Biochemist: Which surface of the target does this minibinder cover?

Structural biologist: A mostly helical face of branched-chain acyl-CoA dehydrogenase from Pseudomonadota, along with neighbouring strands and loops. The 93-residue binder lays its own strands across it. The structures and the changes in binding all come from computational modelling, not from measurement.

Biochemist: The target sequence is: MDFSLTDDQRAFIQVAEQFAQDKLAPHAAEWDANQHFPKDVLREAGEMGFLSLYVPQSEGGLGLSRLDASLVFEQLAMGCTSTTAFMTIHNMVSWMIARFATESAKATFCPRLLSGEWLASYCLTEPNAGSDAASLTTSARREGDNYRINGAKVFISGAGATDVLLVMARCQDDKKKDKCITLLSSC

The starting binder, our initial parent sequence, is: HVTVTPYFDDDGEPIAEIEWRGKRFVFSPDDDDVLFERDGDYYYFDIFADDPDDNLFQVVLIRRGDRLFLRRILIQDADGNLYMFYGNPSDYQ

Folding the sequences together gives this model.
């Protein structure tokens, strides 16, 4: 069933504005001053759909366009820039898992990330020993004279501010390129 | 603090040029460490730069005619600090 996307856009942007005014703005200065990470409010945001904005509906997300998601983030940022910055990272991690992960990994992570039961962050390098890891790695694919490498690792940590840490690892392309998009992680 | 210079290259591809903490980065949609999407006049870069500073960049650009403008940039540095900057709407409205 498909209604006008413009009507849905306007309605959800208004929901985001109200959430920012009611749940973010009253606390933003205190959170910033205390360097407080508002897990309870972030999980509430997940229940409202703000943690899965552009994850496809086929994977359980809201399926918004990147434009619609950007407009939503702008409204949320008017309430609290720091909290919204985290929500953009969580959305990115959720989207990357939905796009690149194996079906087994998606079944584990997507329901929990999209609902806000698990909160995610990003890290470029693999965490130290003591973190659990779930491999999402896909193989290198040769395309003519080049390789396209996709893959992900997700580390599940029982410590720290978040439950899942996205890590980008260097994937060996051929000797022409060292870099690829490879990794999801936990702290 | 951060400088973002968006432009179209000679082939018409949108380019995000970023100067951050004394380093200069130039990203195109075809780069291996870039996930790119376009939606009408909006261009989205998720940039997983593998540089000495290990920055993550998320850039939103908006096209007006033959020019590009910054709408938003999010930066995560190697220590996990997040910085979010918006462009000036009067530049493209």
């Amino acid at each position: 069933m498909d209604f006008s996307l413009t009507d849905d856009q306007r309605a959800f942007i208004q929901v985001a504005e109200q959430f920012a005014q009611d749940k973010l703005a009253p606390h933003a200065a205190e959170w910033d001053a205390n360097q407080h990470f508002p897990k309870d409010v972030l999980r509430e945001a997940g229940e409202m759909g703000f943690l899965s904005l552009y994850v496809p509906q086929s994977e359980g997300g809201l399926g918004l366009s990147r434009l619609d998601a950007s407009l939503v983030f702008e409204q949320l940022a008017m309430g609290c820039t720091s909290t919204t910055a985290f929500m953009t990272i969580h959305n990115m991690v959720s989207w990357m898992i939905a796009r690149f992960a194996t079906e087994s990994a998606k079944a584990t992570f997507c329901p929990r990330l999209l609902s806000g039961e698990w909160l995610a962050s990003y890290c470029l390098t693999e965490p130290n020993a003591g973190s659990d890891a779930a491999s999402l790695t896909t193989s290198a694919r040769r395309e003519g004279d080049n390789y396209r490498i996709n893959g992900a690792k997700v580390f599940i940590s029982g410590a720290g501010a978040t439950d899942v840490l996205l890590v980008m690892a260097r994937c060996q392309d051929d000797k022409k390129k060292d870099k690829c998009i490879t990794l999801l992680s936990s702290c | 603090h951060v400088t973002v210079t968006p432009y179209f290259d000679d082939d018409g591809e949108p380019i995000a040029e970023i100067e951050w903490r004394g380093k200069r980065f130039v990203f195109s949609p075809d780069d291996d460490d870039v996930l790119f999407e376009r939606d009408g006049d909006y261009y989205y870069f998720d940039i997983f730069a593998d540089d000495p500073d290990d920055n993550l960049f998320q850039v939103v650009l908006i096209r007006r005619g033959d020019r590009l403008f910054l709408r938003r940039i999010l930066i995560q540095d190697a220590d996990g600090n997040l910085y979010m900057f918006y462009g000036n709407p009067s530049d493209y409205q």

What happens with Leu35→Met and Leu82→Met in the binder?

Structural biologist: Leu35 rests on the target's Trp95 and Phe100, and Leu82 on its Ala85 and Ile89. Predicted affinity is essentially unchanged, so the parent sequence stays. Met35 adds target Lys179, Met82 trades Ile89 for target Phe86, and the binder shifts, its Gln58 now hydrogen bonding to target Thr88. Methionine seems a comparable hydrophobic filler.

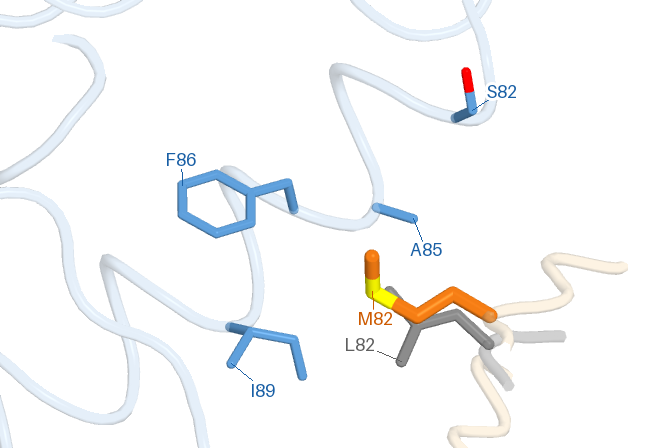
Leu82→Met near target Ala85, Phe86 and Ile89, with the old side chain gray, the new one orange and target residues blue. Each close-up shows one of several predicted models, with close polar atoms joined by dashes; a bond that most other predictions lack is treated as absent in the text.

Biochemist: And Asp39→Glu with Tyr44→Phe?

Structural biologist: Asp39 hydrogen bonds to target Ser65. Tyr44 lies against target Arg66 and Leu67 and hydrogen bonds to the latter's backbone. Predicted affinity increases greatly, and this becomes the parent sequence. In an adjusted pose, Glu39 keeps the Ser65 bond, touches all three residues and hydrogen bonds to the backbone of Arg66 and Leu67. Phe44 retains the packing without the hydroxyl. Glutamate's longer reach plausibly helps, though neither swap is tested alone.

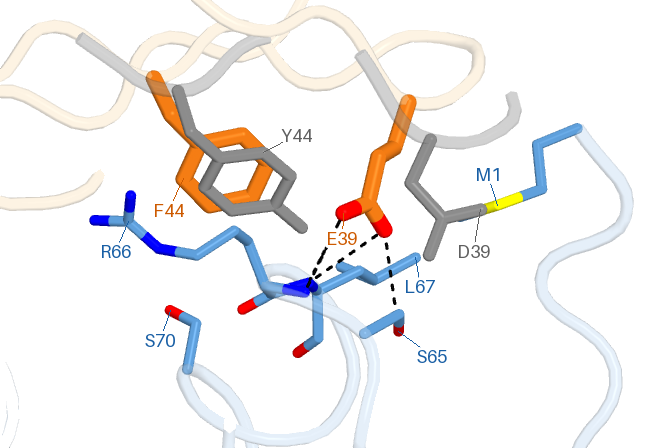
Asp39→Glu and Tyr44→Phe beside target Ser65, Arg66 and Leu67.

Biochemist: What about Gln58→Ala with Leu74→Phe?

Structural biologist: Gln58 contacts target Met92, while Leu74 sits on target Ala85 and Ile89. This variant comes out far behind in the prediction. Ala58 makes no lasting contact, Phe74 adds target Thr88, and the binder moves. Losing glutamine's contact, wedging in a ring, or both could be responsible.

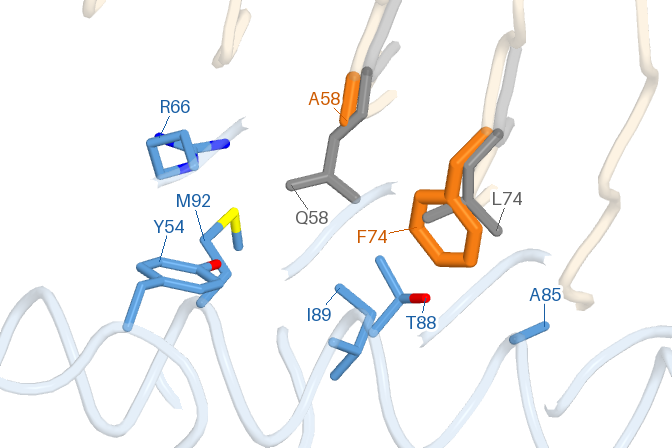
Gln58→Ala and Leu74→Phe with target Ala85, Thr88, Ile89 and Met92.

Biochemist: How does Asp41→Leu fare?

Structural biologist: Asp41 is in a loop, with no stable target partner. The swap is expected to reduce affinity sharply. The variant cannot be placed reliably on the target, so contacts offer no explanation. Aspartate often stabilizes turns, and might do so here.

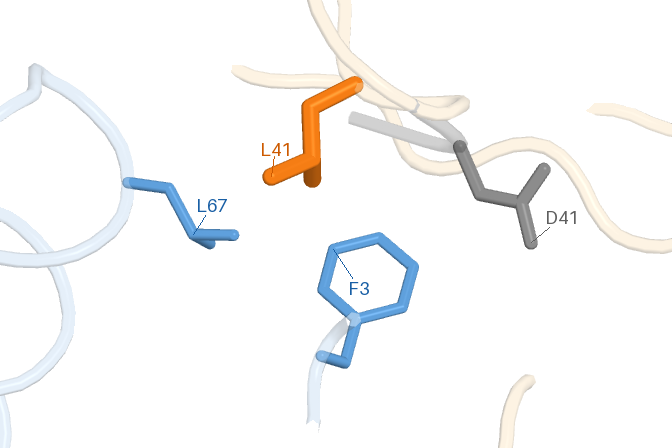
Asp41→Leu overlaid on the parent sequence's pose, near target Phe3 and Leu67.

Biochemist: Take Tyr42→Leu together with Met84→His.

Structural biologist: Tyr42 touches target Leu67, and Met84 nestles against target Thr81, Thr84 and Ala85. Predicted affinity decreases steeply. Leu42 still reaches Leu67, but His84 keeps only Ala85. The binder repositions, with its Arg72 hydrogen bonding to target Ser70. A polar ring may suit this helical patch less than flexible methionine does, although the smaller residue at 42 could also cost something.

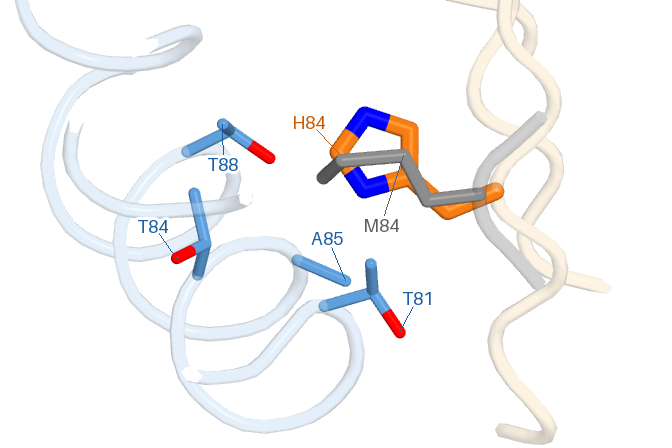
Met84→His against target Thr81, Thr84 and Ala85.

Biochemist: And Glu37→Leu with Met84→Leu?

Structural biologist: Glu37 only grazes target Arg66, Trp95 and Arg99 in this parent sequence, and Met84 has the same three partners. The variant comes out level in the prediction and is not kept. Leu37 leans on Arg66, and Leu84 holds Thr84 and Ala85 but loses Thr81. Binder Leu35 gains target Tyr147, while binder Glu39 loses its bond to target Ser65. Leucine appears tolerable at 84, unless the swaps offset each other.

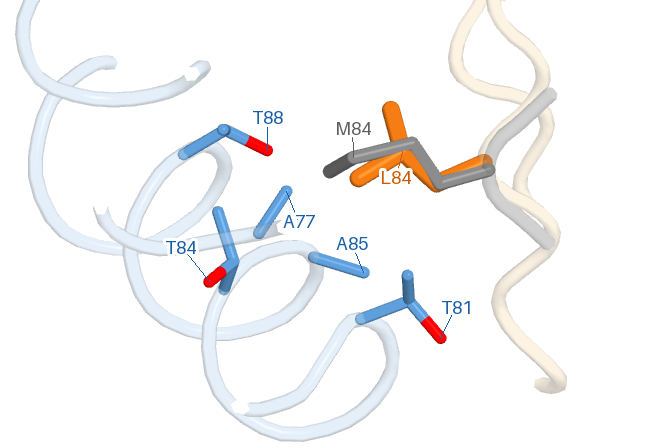
Met84→Leu among target Ala77, Thr81, Thr84 and Ala85.

Biochemist: What do Asp41→Phe and Phe44→Ile do?

Structural biologist: Asp41 has no regular contact, whereas Phe44 covers target Arg66 and Leu67. Together they are expected to reduce affinity substantially. Phe41 finds no partner, Ile44 loses Leu67, and as the binder shifts, its Glu39 stops packing against target Ser65 and Arg66. That suggests a looser grip on this patch, but the loop swap may contribute too.

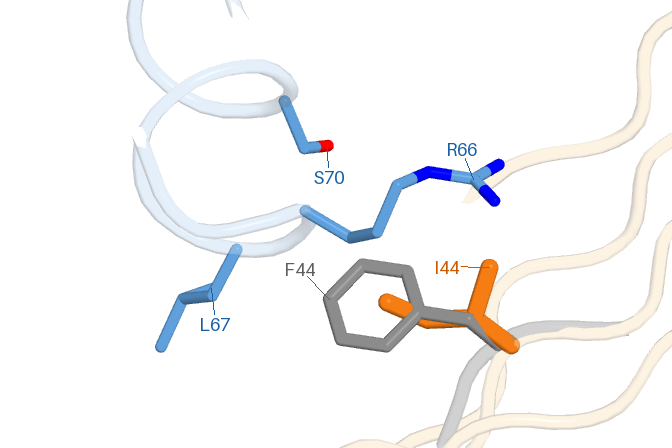
Phe44→Ile next to target Arg66, Leu67 and Ser70.

Biochemist: How about Asp33→Asn with Asp54→Val?

Structural biologist: Both are in loops, with Asp33 brushing target Lys179 and Asp54 lying against target Leu124. The variant comes out ahead in the prediction, so both swaps enter the parent sequence. Neither new residue holds a target contact, which leaves the gain unexplained. Removing negative charge, especially beside a hydrophobic leucine, is one possibility.

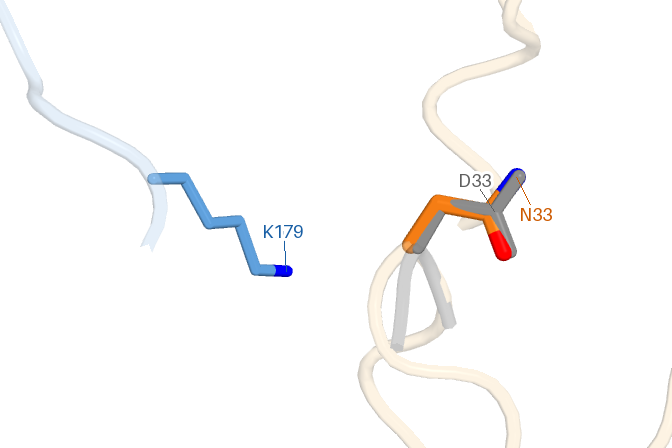
Asp33→Asn near target Lys179.

Biochemist: And Arg72→Leu paired with Leu74→Ile?

Structural biologist: Arg72 skims target Ser70 and Phe73, and Leu74 rests on target Ala85 and Ile89. Predicted affinity decreases. Leu72 has no persistent contact, and Ile74 exchanges both partners for target Thr88. Branching nearer the backbone may fit poorly at 74, though the pair doesn't isolate that effect.

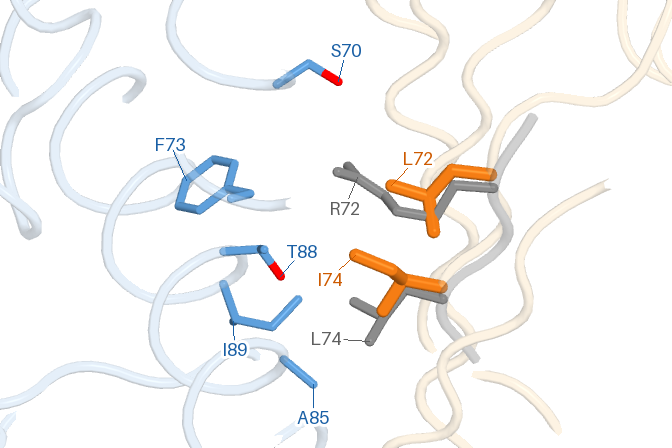
Arg72→Leu and Leu74→Ile with target Ser70, Phe73, Ala85, Thr88 and Ile89.

Biochemist: What follows from Phe44→Gln and Leu82→Phe?

Structural biologist: Phe44 spans target Arg66 and Leu67, while Leu82 meets target Ala85, Phe86 and Ile89. The prediction puts this variant far behind. Gln44 keeps only Arg66, whereas Phe82 retains leucine's partners. The binder resettles, its Arg72 bonding to target Ser70 and its Tyr86 leaving target Ala77. Lost hydrophobic contact at 44 is a likely cost, but bulk at 82 may matter too.

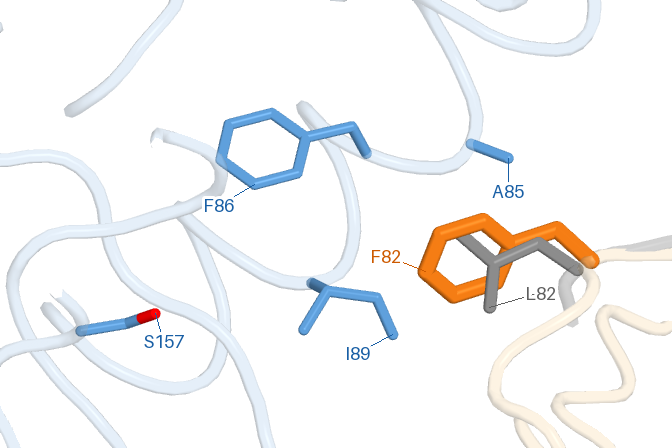
Leu82→Phe facing target Ala85, Phe86 and Ile89.

Biochemist: What about Asp79→Phe?

Structural biologist: Asp79 is a loop residue without a steady target partner. Predicted affinity stays about the same, and the parent sequence stands. The binder shifts and its Arg72 bonds to target Ser70, but Phe79 engages nothing on the target, so the ring probably has nothing to contribute there.

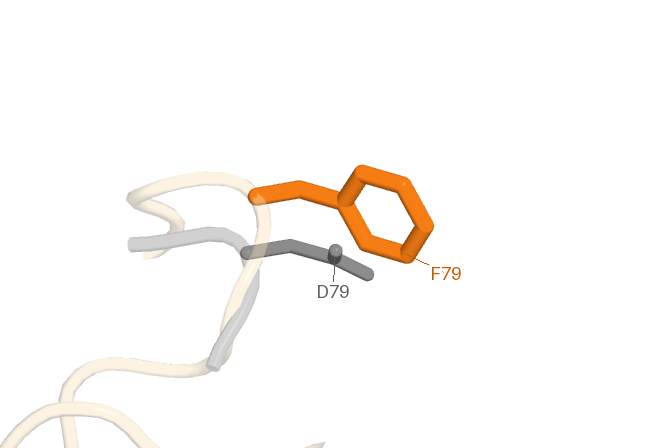
Asp79→Phe, with no target residue close enough to show.

Biochemist: And Arg72→Pro?

Structural biologist: Arg72, on a strand, is only in glancing contact with target Ser70 and Phe73. No appreciable change in affinity is expected, and arginine stays. Pro72 makes no stable contact, and binder Glu39 loses its packing against target Ser65 and Arg66. Proline usually disturbs strands, yet seems tolerated here. This hints that Leu74→Ile is the costlier half of the earlier pair.

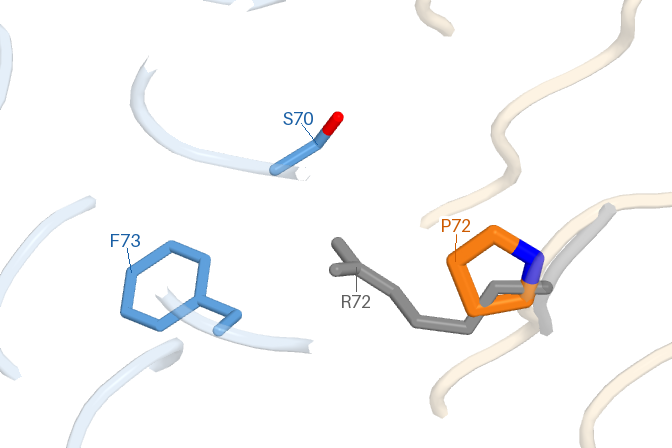
Arg72→Pro opposite target Ser70 and Phe73.

Biochemist: How does Tyr86→Phe in the binder compare?

Structural biologist: Tyr86 lies against target Glu74 and Ala77. The swap is expected to enhance affinity and joins the parent sequence. The new ring keeps only Ala77. Elsewhere, binder Asp50 gains a salt bridge to target Arg170, and binder Arg72 bonds to target Ser70 and packs against target Phe73. Dropping the hydroxyl may let the surrounding interface settle more snugly.

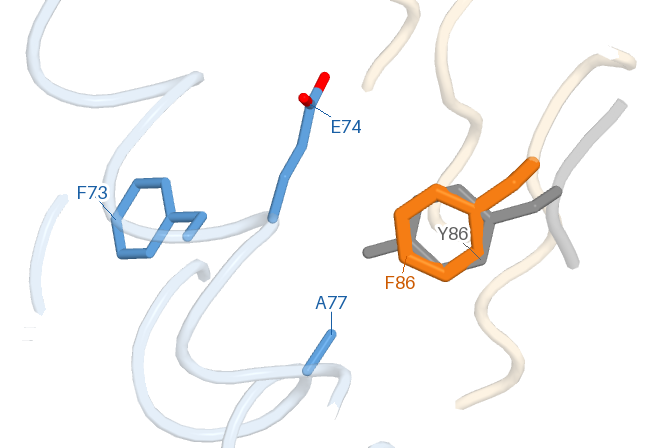
Tyr86→Phe beside target Phe73, Glu74 and Ala77.

Biochemist: What does Phe44→Thr do on its own?

Structural biologist: Phe44 still covers target Arg66 and Leu67. With threonine, predicted affinity decreases. Thr44 scarcely reaches Arg66, and binder Glu37 loses a salt bridge that it makes with target Arg99 in this parent sequence. Isoleucine, glutamine and threonine all miss Leu67, suggesting that an aromatic ring supplies the breadth needed to span both residues.

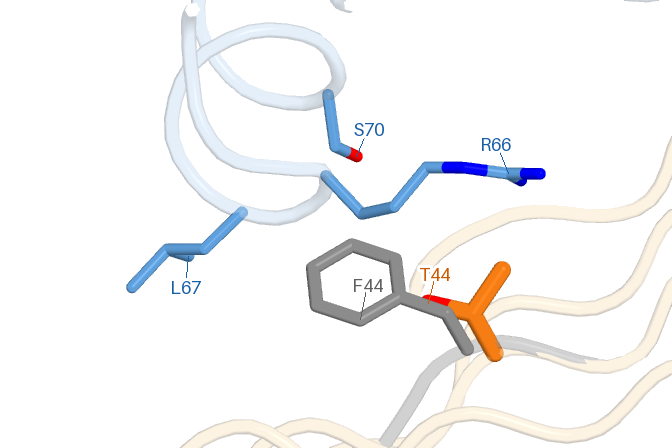
Phe44→Thr near target Arg66, Leu67 and Ser70.

Biochemist: And Met84→Ser?

Structural biologist: Met84 fills the space beside target Thr81, Thr84 and Ala85. The variant comes out behind in the prediction. Ser84 just brushes Thr81 and Ala85, while binder Arg72 loses target Phe73 and binder Phe86 loses target Ala77. Serine is probably too short and polar to maintain this packing.

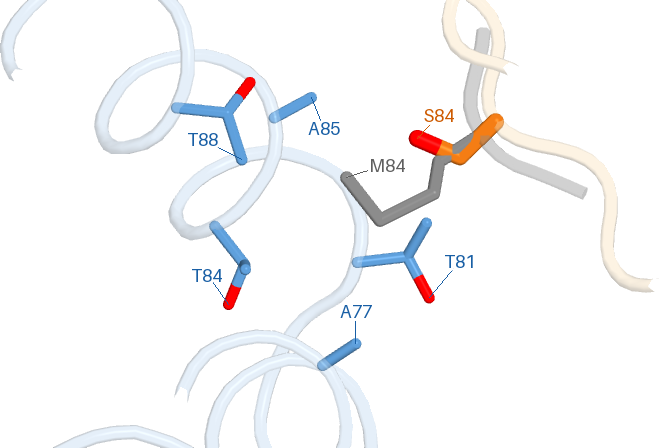
Met84→Ser with target Ala77, Thr81, Thr84 and Ala85.

Biochemist: Which sequence ranks highest overall?

Structural biologist: The one carrying Asp33→Asn, Asp39→Glu, Tyr44→Phe, Asp54→Val and Tyr86→Phe. Its predicted affinity is far above that of the start, and its interface is modelled with confidence.

Its sequence is: HVTVTPYFDDDGEPIAEIEWRGKRFVFSPDDDNVLFEREGDYYFFDIFADDPDVNLFQVVLIRRGDRLFLRRILIQDADGNLYMFFGNPSDYQ

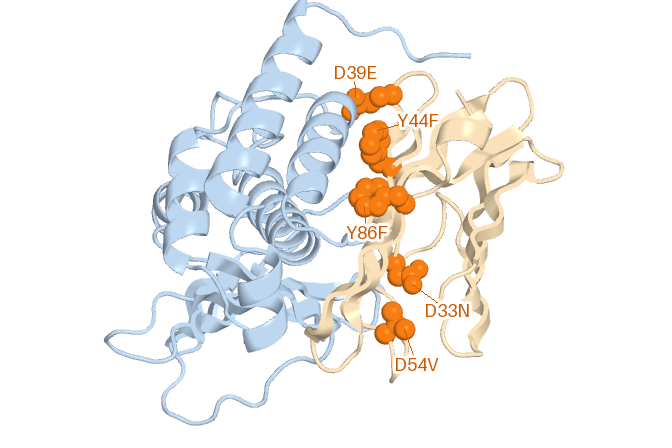
The whole final complex, with the target pale blue, the binder pale orange and side chains that differ from the start as orange spheres.

Biochemist: So what does this target want from a binder?

Structural biologist: The predictions favor a hydrophobic strand face bordered by polar anchors. Against target Ser65, Arg66 and Leu67, they favor binder Glu39 for backbone hydrogen bonds, together with a phenylalanine ring at 44. Along the helical surface from target Ala77 to Ile89, they favor binder leucine at 74, leucine or methionine at 82, methionine or perhaps leucine at 84, and phenylalanine over tyrosine at 86.

Other modelled contacts go untested by swaps. Binder Phe48 and Leu56 cover target Met92 and Tyr122, and binder Gln76 bonds to that tyrosine's backbone. Binder Asp46, Asp50 and Arg71 form salt bridges with target Arg66, Arg170 and Glu74, respectively.

In the binder's loops, the predictions favor neutral residues at 33 and 54 as a pair, while keeping Asp41. They disfavor losing the ring at 44, putting a small polar residue at 84, and trimming Gln58 while enlarging Leu74.